The binder covered a surface of a TonB C-terminal domain-containing protein from Flavobacteriaceae where an exposed β-strand lay beside a helical stretch. A minibinder of 69 residues, it paired its second strand with the target strand, laid its first along the helices, and reached nearby residues with a loop and its second helix.

The target sequence was: MIKHVLPKHTINMIRIFISTLFTFSSLFIFSQEIEVVNVSNEVEEVPFAIIEDVPSFPGCEELEKHLQKNCFQNKVLKHVVKNFDAHLANELGLPSGKTRIIVMFSIASDGVVKDIKARGAHERLEREGIRVINELPKMKPGKLKGKPVNVKYTLPITLLVEETTKNDQTKEEVINKN

The starting binder sequence was: EGPYYLFLEAQELDNEGRAAWVMFGKLDLRHRERYRRRVEKVARSFRSPRIREILRREFREALREAERQ

Here is the predicted structure of the unmutated complex.
């Protein structure tokens, strides 16, 4: 008769081994953490007037920080004057005097201009303002506490127009005939 | 500090009209007389006294805004 009896030590070692395996398995499962990159569902939007680290227009990046707001504003204005078709004022028959277009846009956290809106006296001027601002180059983004943020900019465009003598002559001629 | 500028550019239009771009940033009051001279130069390029006064009024308002800050 051959007795096959497992010794008590063997059973205890098996129990310890199984418990150790379960503990390690639990650690492996628990350590499988998906790193949630905080894809900010809401990228902060900061007004240009109050942001410390402003967006940088190409050619402004090398300037000292206290000059960068001026550089940005000046470059944007020069872009508008160069590219905005002032002849639209005559084509639309706008009256002599002041006309204003307000263009609002954001410089995104990736430096791309987006969310361009315009308000003005005429839809053609609004579309022209949008077109011109949409041609702005990609910029270095503005930052808040070292993080890229969206920066909101408001650009009032004032055009002062003088009527042609042709229009004035037509008006005077009508008056004189009556 | 900050950009204080007067942006004035005059352009003749094809039909013998004239336009000026009038865009003021924050004005630096230390440069008030430089701004005034440029405003007057651009104003004199217009024929109409009414148009000249509109430009001068815009400048006065920009100066008042700068003084409030």
């Amino acid at each position: 008769m051959i007795k096959h009896v497992l010794p008590k030590h063997t059973i205890n070692m098996i129990r310890i081994f199984i418990s150790t395996l379960f503990t390690f398995s639990s650690l492996f499962i628990f350590s499988q953490e998906i790193e949630v990159v905080n894809v900010s569902n809401e990228v902060e939007e900061v007004p240009f007037a109050i942001i410390e680290d402003v967006p940088s227009f190409p050619g402004c990046e090398e300037l000292e920080k206290h000059l960068q707001k001026n550089c940005f504003q000046n470059k944007v204005l020069k872009h508008v004057v160069k590219n905005f078709d002032a002849h639209l004022a005559n084509e639309l028959g706008l009256p002599s005097g002041k006309t204003r277009i307000i263009v609002m846009f954001s410089i995104a956290s990736d430096g791309v201009v987006k969310d361009i809106k315009a308000r003005g006296a005429h839809e053609r001027l609004e579309r022209e303002g949008i077109r011109v601002i949409n041609e702005l180059p990609k910029m270095k983004p503005g930052k808040l506490k070292g993080k890229p943020v969206n920066v909101k900019y408001t650009l009032p465009i004032t055009l002062l127009v003088e009527e042609t003598t042709k229009n004035d002559q037509t008006k005077e001629e009508v008056i004189n005939k009556n | 500090e900050g950009p204080y500028y007067l942006f004035l550019e005059a352009q003749e239009l094809d039909n013998e009209g004239r336009a000026a771009w009038v865009m003021f940033g924050k004005l630096d009051l230390r440069h008030r007389e430089r701004y005034r001279r440029r405003v007057e130069k651009v104003a004199r390029s217009f024929r109409s006294p009414r148009i000249r006064e509109i430009l001068r009024r815009e400048f006065r308002e920009a100066l008042r805004e700068a003084e409030r800050q």

All structures and outcomes were computed rather than measured. Each candidate was made from, and compared with, the running best, initially the starting design. Substitutions were always in the binder and were carried forward only where stated.

The first candidate had tyrosine in place of Phe7, which lay against target Leu77, Lys78 and Val81, and valine in place of Ser48, whose backbone hydrogen-bonded to target Glu162. With both, affinity was predicted to decrease. No reliable binding geometry emerged, and neither substitution could be singled out.

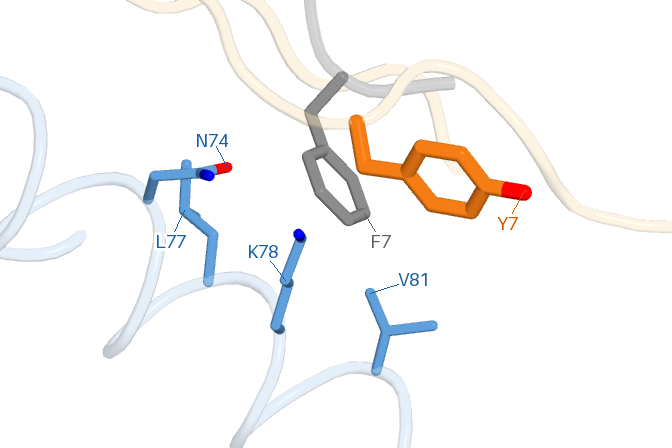
Tyrosine (orange) in place of Phe7 (gray), overlaid on the earlier pose, with target Leu77, Lys78 and Val81 (blue). Dashes in these pictures mark polar contacts in a single prediction; a bond that most other predictions lack is treated as absent in the text.

Next came alanine in place of Leu13, which touched target Ala86, His87 and Asn90, and glutamine in place of Ile51, which touched target Ser96 and Leu160. The pair was flagged for a predicted loss of affinity. Its contacts were uncertain, but either substitution could have removed useful nonpolar surface.

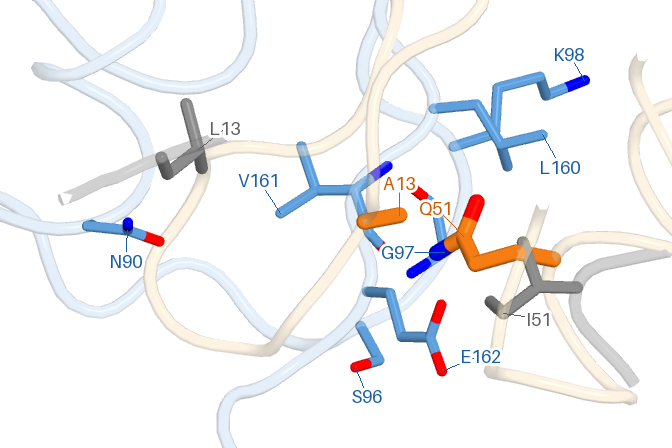
Alanine and glutamine in place of Leu13 and Ile51, overlaid on the earlier pose near target Asn90, Ser96 and Leu160.

Glutamate in place of Ala19 altered a second-strand residue resting on target Leu159. Introduced into the running best, it produced a loss in computed binding. The binder could not be placed confidently; a charge was probably costly beside the leucine.

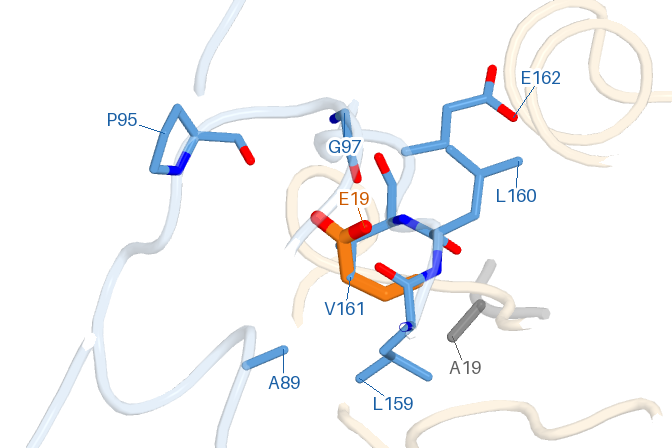
Glutamate in place of Ala19, overlaid on the earlier pose near target Leu159 and Val161.

The fourth candidate combined glycine in place of Glu9, which contacted target Val81, with aspartate in place of Asn15, which grazed target Thr164. This variant was expected to bind more weakly than the running best. Its pose was unresolved. Glycine may have destabilized the first strand, although the aspartate could also have contributed.

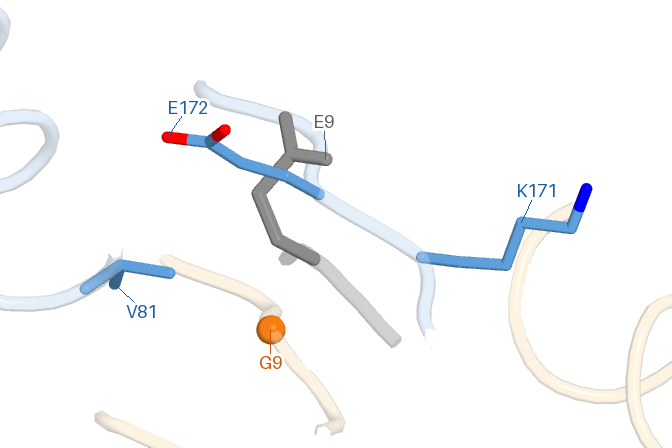
Glycine in place of Glu9, with target Val81, Lys171 and Glu172.

Glutamate in place of Val22 changed a residue that paired with the backbone of target Thr158 and packed against both Thr158 and Leu160. With glutamate present, the binder's hold was predicted to loosen. No dependable pose remained, perhaps because a flexible, charged side chain suited neither the strand nor the leucine opposite.

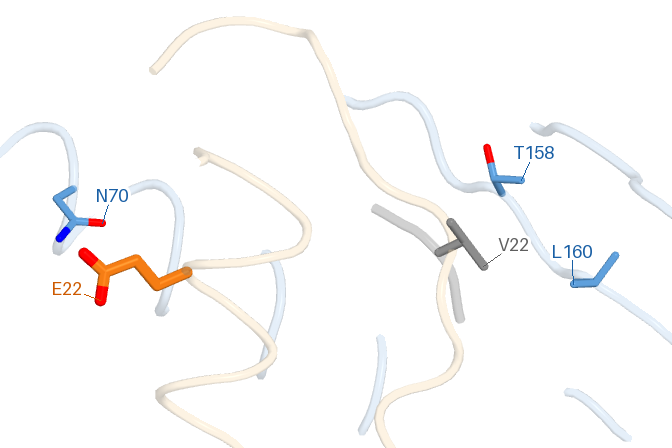
Glutamate in place of Val22, overlaid on the earlier pose near target Thr158 and Leu160.

Glutamate in place of Asp14 lengthened a loop residue touching target His87. In that event, affinity was expected to fall. The charge was unchanged, and there were no trustworthy contacts to explain the result.

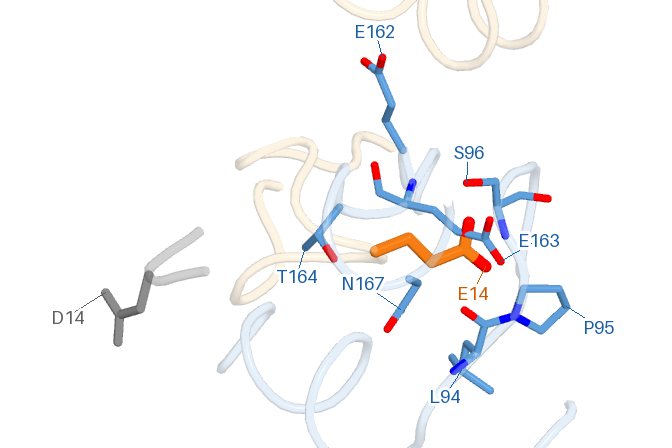
Glutamate in place of Asp14, overlaid on the earlier pose with target Pro95, Glu162 and Thr164.

In the second helix, methionine in place of Ile54 altered a contact with target Leu160. The prediction flagged a loss of affinity. The geometry was uncertain, but an unbranched, more mobile chain may have fitted the leucine less well.

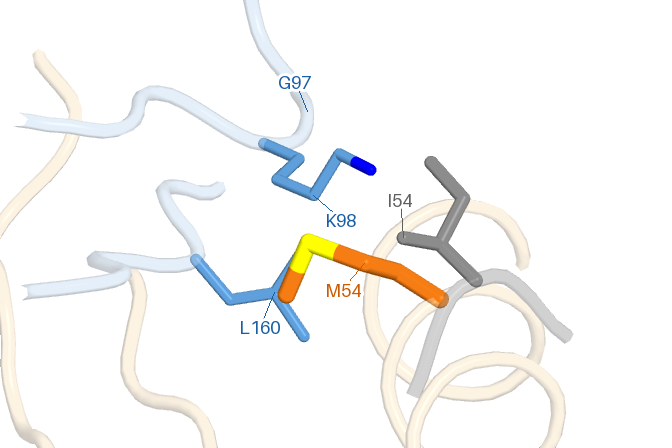
Methionine in place of Ile54, overlaid on the earlier pose near target Gly97, Lys98 and Leu160.

The eighth candidate had asparagine in place of both Leu13, which sat against target Ala86, His87 and Asn90, and Arg47, whose backbone bonded to target Glu162. Introduced together, they reduced modelled binding and left no convincing pose. Lost leucine packing was a plausible cause, though it was not isolated.

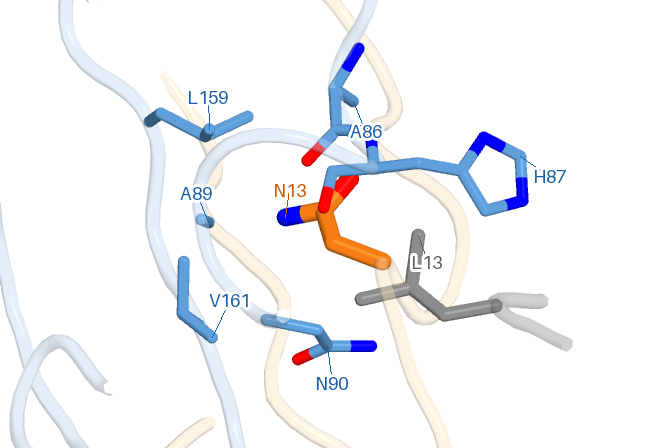
Asparagine in place of Leu13, overlaid on the earlier pose near target Ala86, His87 and Asn90.

Leucine in place of Ile51 moved the branch point of a side chain touching target Ser96 and Leu160. The variant was predicted to show weaker binding than the running best. Its contacts could not be assigned, but the result suggested that shape mattered here beyond hydrophobicity.

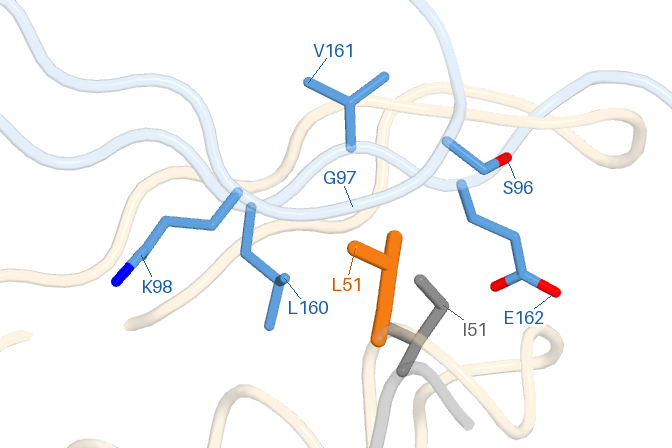
Leucine in place of Ile51, overlaid on the earlier pose near target Ser96 and Leu160.

Valine in place of Ala19 enlarged the side chain facing target Leu159. Provided valine was present, the modelled hold tightened greatly, and this candidate became the running best. Val19 reached target Val161 and the pose shifted. The backbone of binder Tyr4 bonded to target Asn70, Glu9 formed a salt bridge with target Lys78, and Trp21 exchanged target Ala86 for Val80. Binder Met23 lost target Ile157, and Glu58 its bridge to target Arg100. Valine, nonpolar and well suited to strands, probably filled a hydrophobic space that alanine underfilled and that disfavored glutamate.

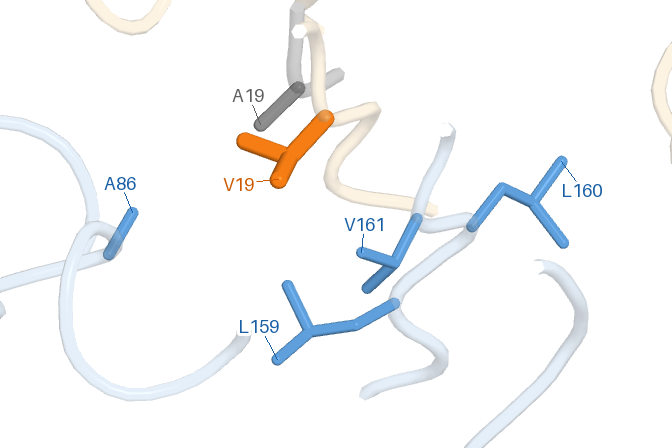
Valine in place of Ala19, with target Leu159 and Val161.

Lysine in place of Glu9 reversed the charge of a residue that now bridged to target Lys78 and touched Val81. With this substitution, affinity was predicted to drop sharply. No reliable pose was found; repulsion between the two lysines was a likely reason.

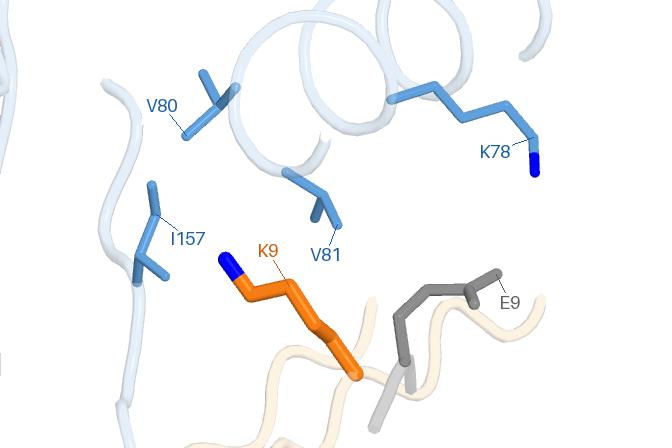
Lysine in place of Glu9, overlaid on the earlier pose near target Lys78 and Val81.

Tyrosine in place of Leu13 put a ring where leucine met target Ala86 and His87. It was flagged for a large loss of computed affinity. The binder's placement became doubtful, possibly because the ring was too bulky for this patch.

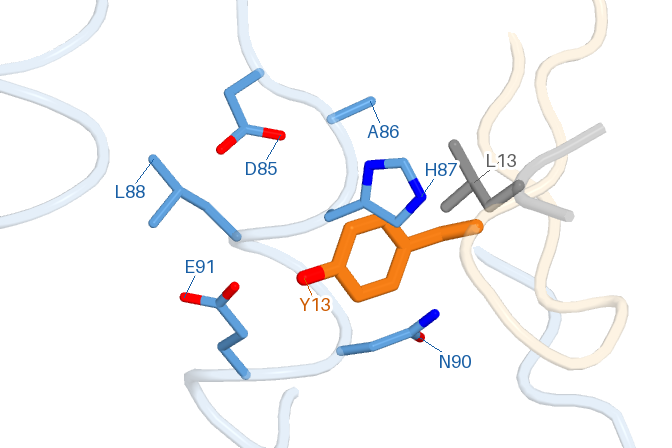
Tyrosine in place of Leu13, overlaid on the earlier pose near target Ala86 and His87.

Glycine in place of Glu16 trimmed a residue that bonded to target Asn90 through both backbone and side chain. Introduced into the running best, it produced a large gain in predicted binding and was carried forward with Val19. Gly16 only brushed target Thr164, but binder Tyr5 gained packing against target Gln73, Asn74 and Leu77, while Glu9 lost its bridge to target Lys78. Glycine may have eased the turn into the second strand, letting the binder settle better elsewhere.

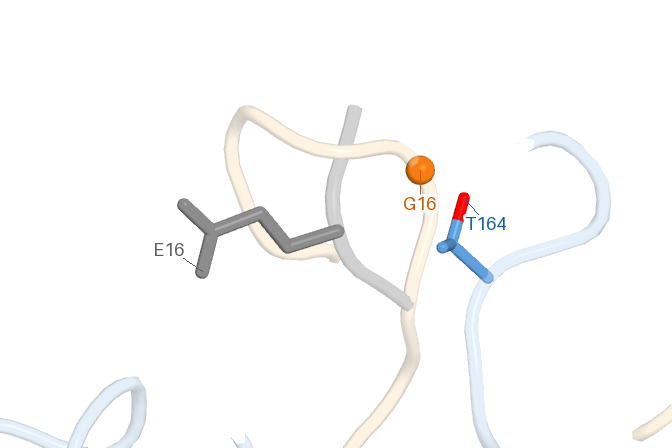
Glycine in place of Glu16 near target Thr164, with the old binder overlaid on the new pose.

The fourteenth candidate had glutamine in place of Glu1, which skimmed target Leu67, Asn70 and Cys71, and threonine in place of Val22, which lay against target Thr158 and Leu160. The variant was expected to bind far more weakly than the running best. Gln1 made no consistent contact, and Thr22 kept the backbone bond to Thr158 but lost both packing contacts. As with glutamate, polarity at position 22 may have been unwelcome, although the two substitutions were not separated.

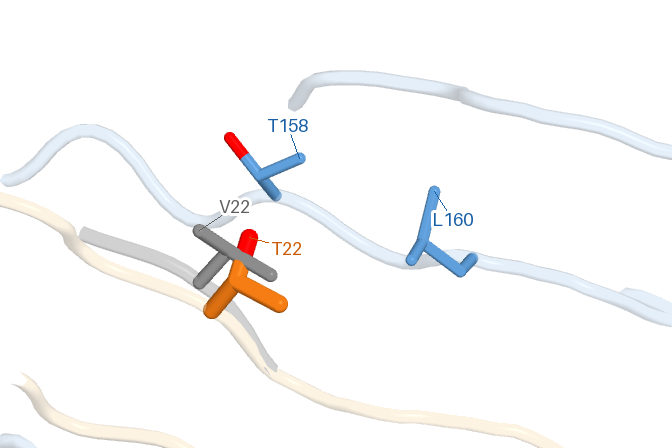
Threonine in place of Val22, with target Thr158 and Leu160.

Asparagine in place of Met23 changed a residue then touching target Leu77 and Leu155. With asparagine present, the predicted hold stayed about the same, and the running best stood. Asn23 retained Leu77, lost Leu155 and hydrogen-bonded to the backbone of target Pro156, apparently an even exchange.

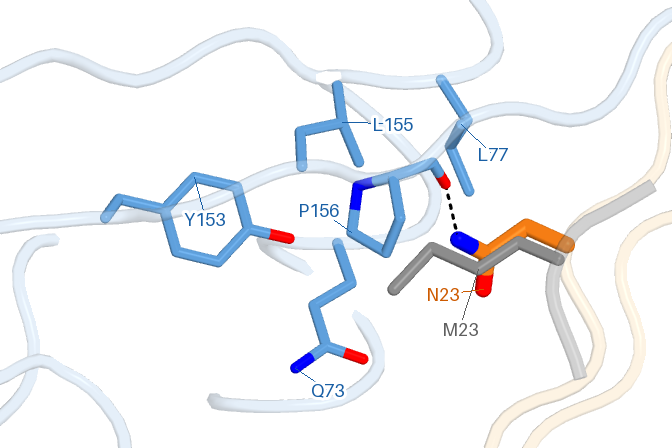
Asparagine in place of Met23, with target Leu77, Leu155 and Pro156.

Asparagine in place of Met23 was then combined with leucine in place of Ile54, which contacted target Lys98 and Leu160. In this case, affinity was predicted to increase, and both were carried forward. Asn23 behaved as before, while Leu54 touched target Gly97 and Leu160. Binder Leu13 and Asn15 gained contacts with target Asn90, and binder Ala20 with Leu160. Since asparagine alone had changed little, leucine probably made the difference, at least in its company. Its branched tip may have fitted better than isoleucine or methionine.

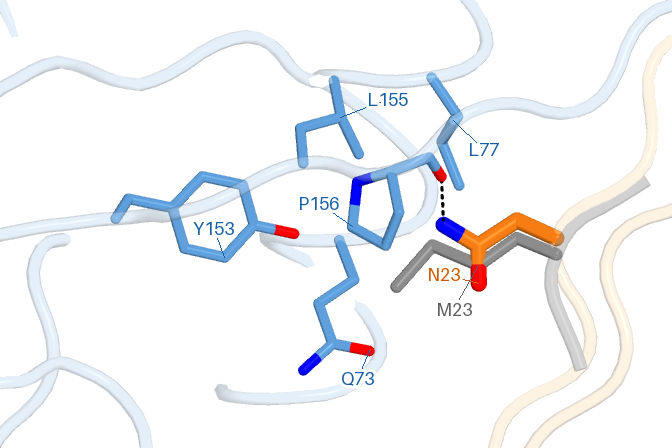
Asparagine in place of Met23, with target Gln73, Leu77 and Pro156.

Lysine in place of Arg47 altered a loop residue bonded through its backbone to target Glu162. The prediction flagged essentially no change in affinity, and lysine was not kept. The bond persisted, presumably because either side chain supported the same backbone arrangement.

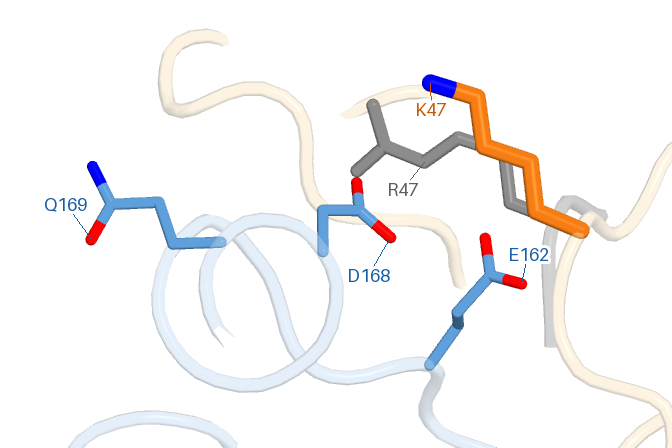
Lysine in place of Arg47, with target Glu162, Asp168 and Gln169.

Another candidate had threonine in place of Gly16, in glancing contact with target Thr164, and methionine in place of Phe46, which rested on target Glu162. Introduced into the running best, they produced a large loss in modelled binding and no credible pose. A stiffer turn or the missing aromatic ring could have been responsible.

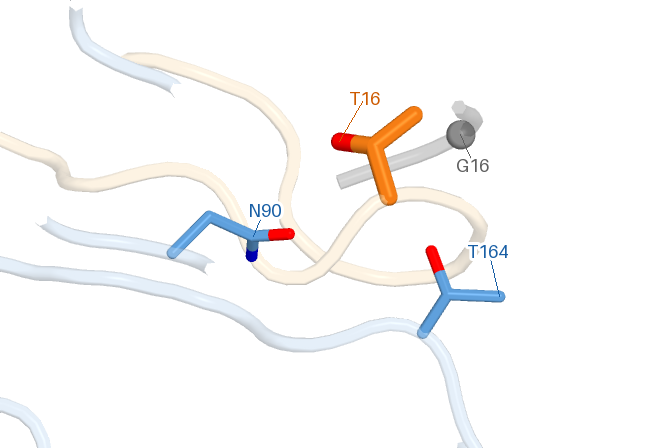
Threonine in place of Gly16, overlaid on the earlier pose near target Asn90 and Thr164.

The best design overall carried Gly16, Val19, Asn23 and Leu54. It was predicted to bind far better than the starting design, with a confidently modelled interface.

Its sequence was: EGPYYLFLEAQELDNGGRVAWVNFGKLDLRHRERYRRRVEKVARSFRSPRIRELLRREFREALREAERQ

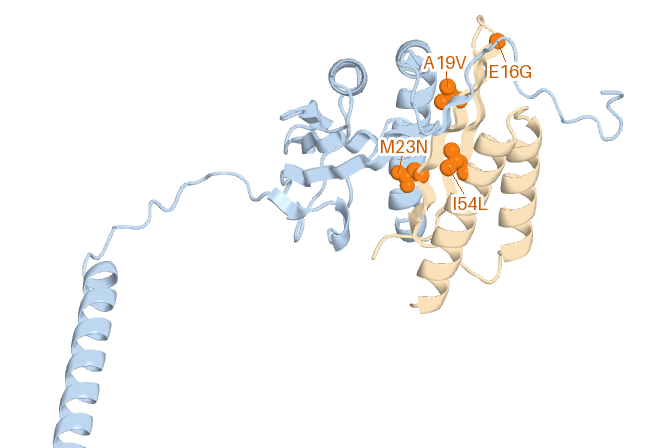
The final complex, with the target pale blue, the binder pale orange and side chains differing from the start as orange spheres.

The predictions favored a binder whose Arg18, Ala20 and Val22 paired backbone to backbone with target Glu162, Leu160 and Thr158. Valine was preferred at binder positions 19 and 22, and glycine at 16, beside the turn. Branched hydrophobic side chains suited the surroundings: leucine at 13, isoleucine at 51 and leucine at 54. Binder position 9 favored glutamate opposite target Lys78, whereas 23 accepted methionine or asparagine and 47 arginine or lysine. Binder Tyr5, Phe7 and Trp21 covered the target helix around Leu77 and Val81, and binder residues 46 to 48 held target Glu162, although the aromatic residues were never tested singly. The predictions argued against charged or polar groups at the two valines, lysine at 9, a bulky ring at 13 and methionine at 54, and even against such conservative substitutions as glutamate at 14 and leucine at 51.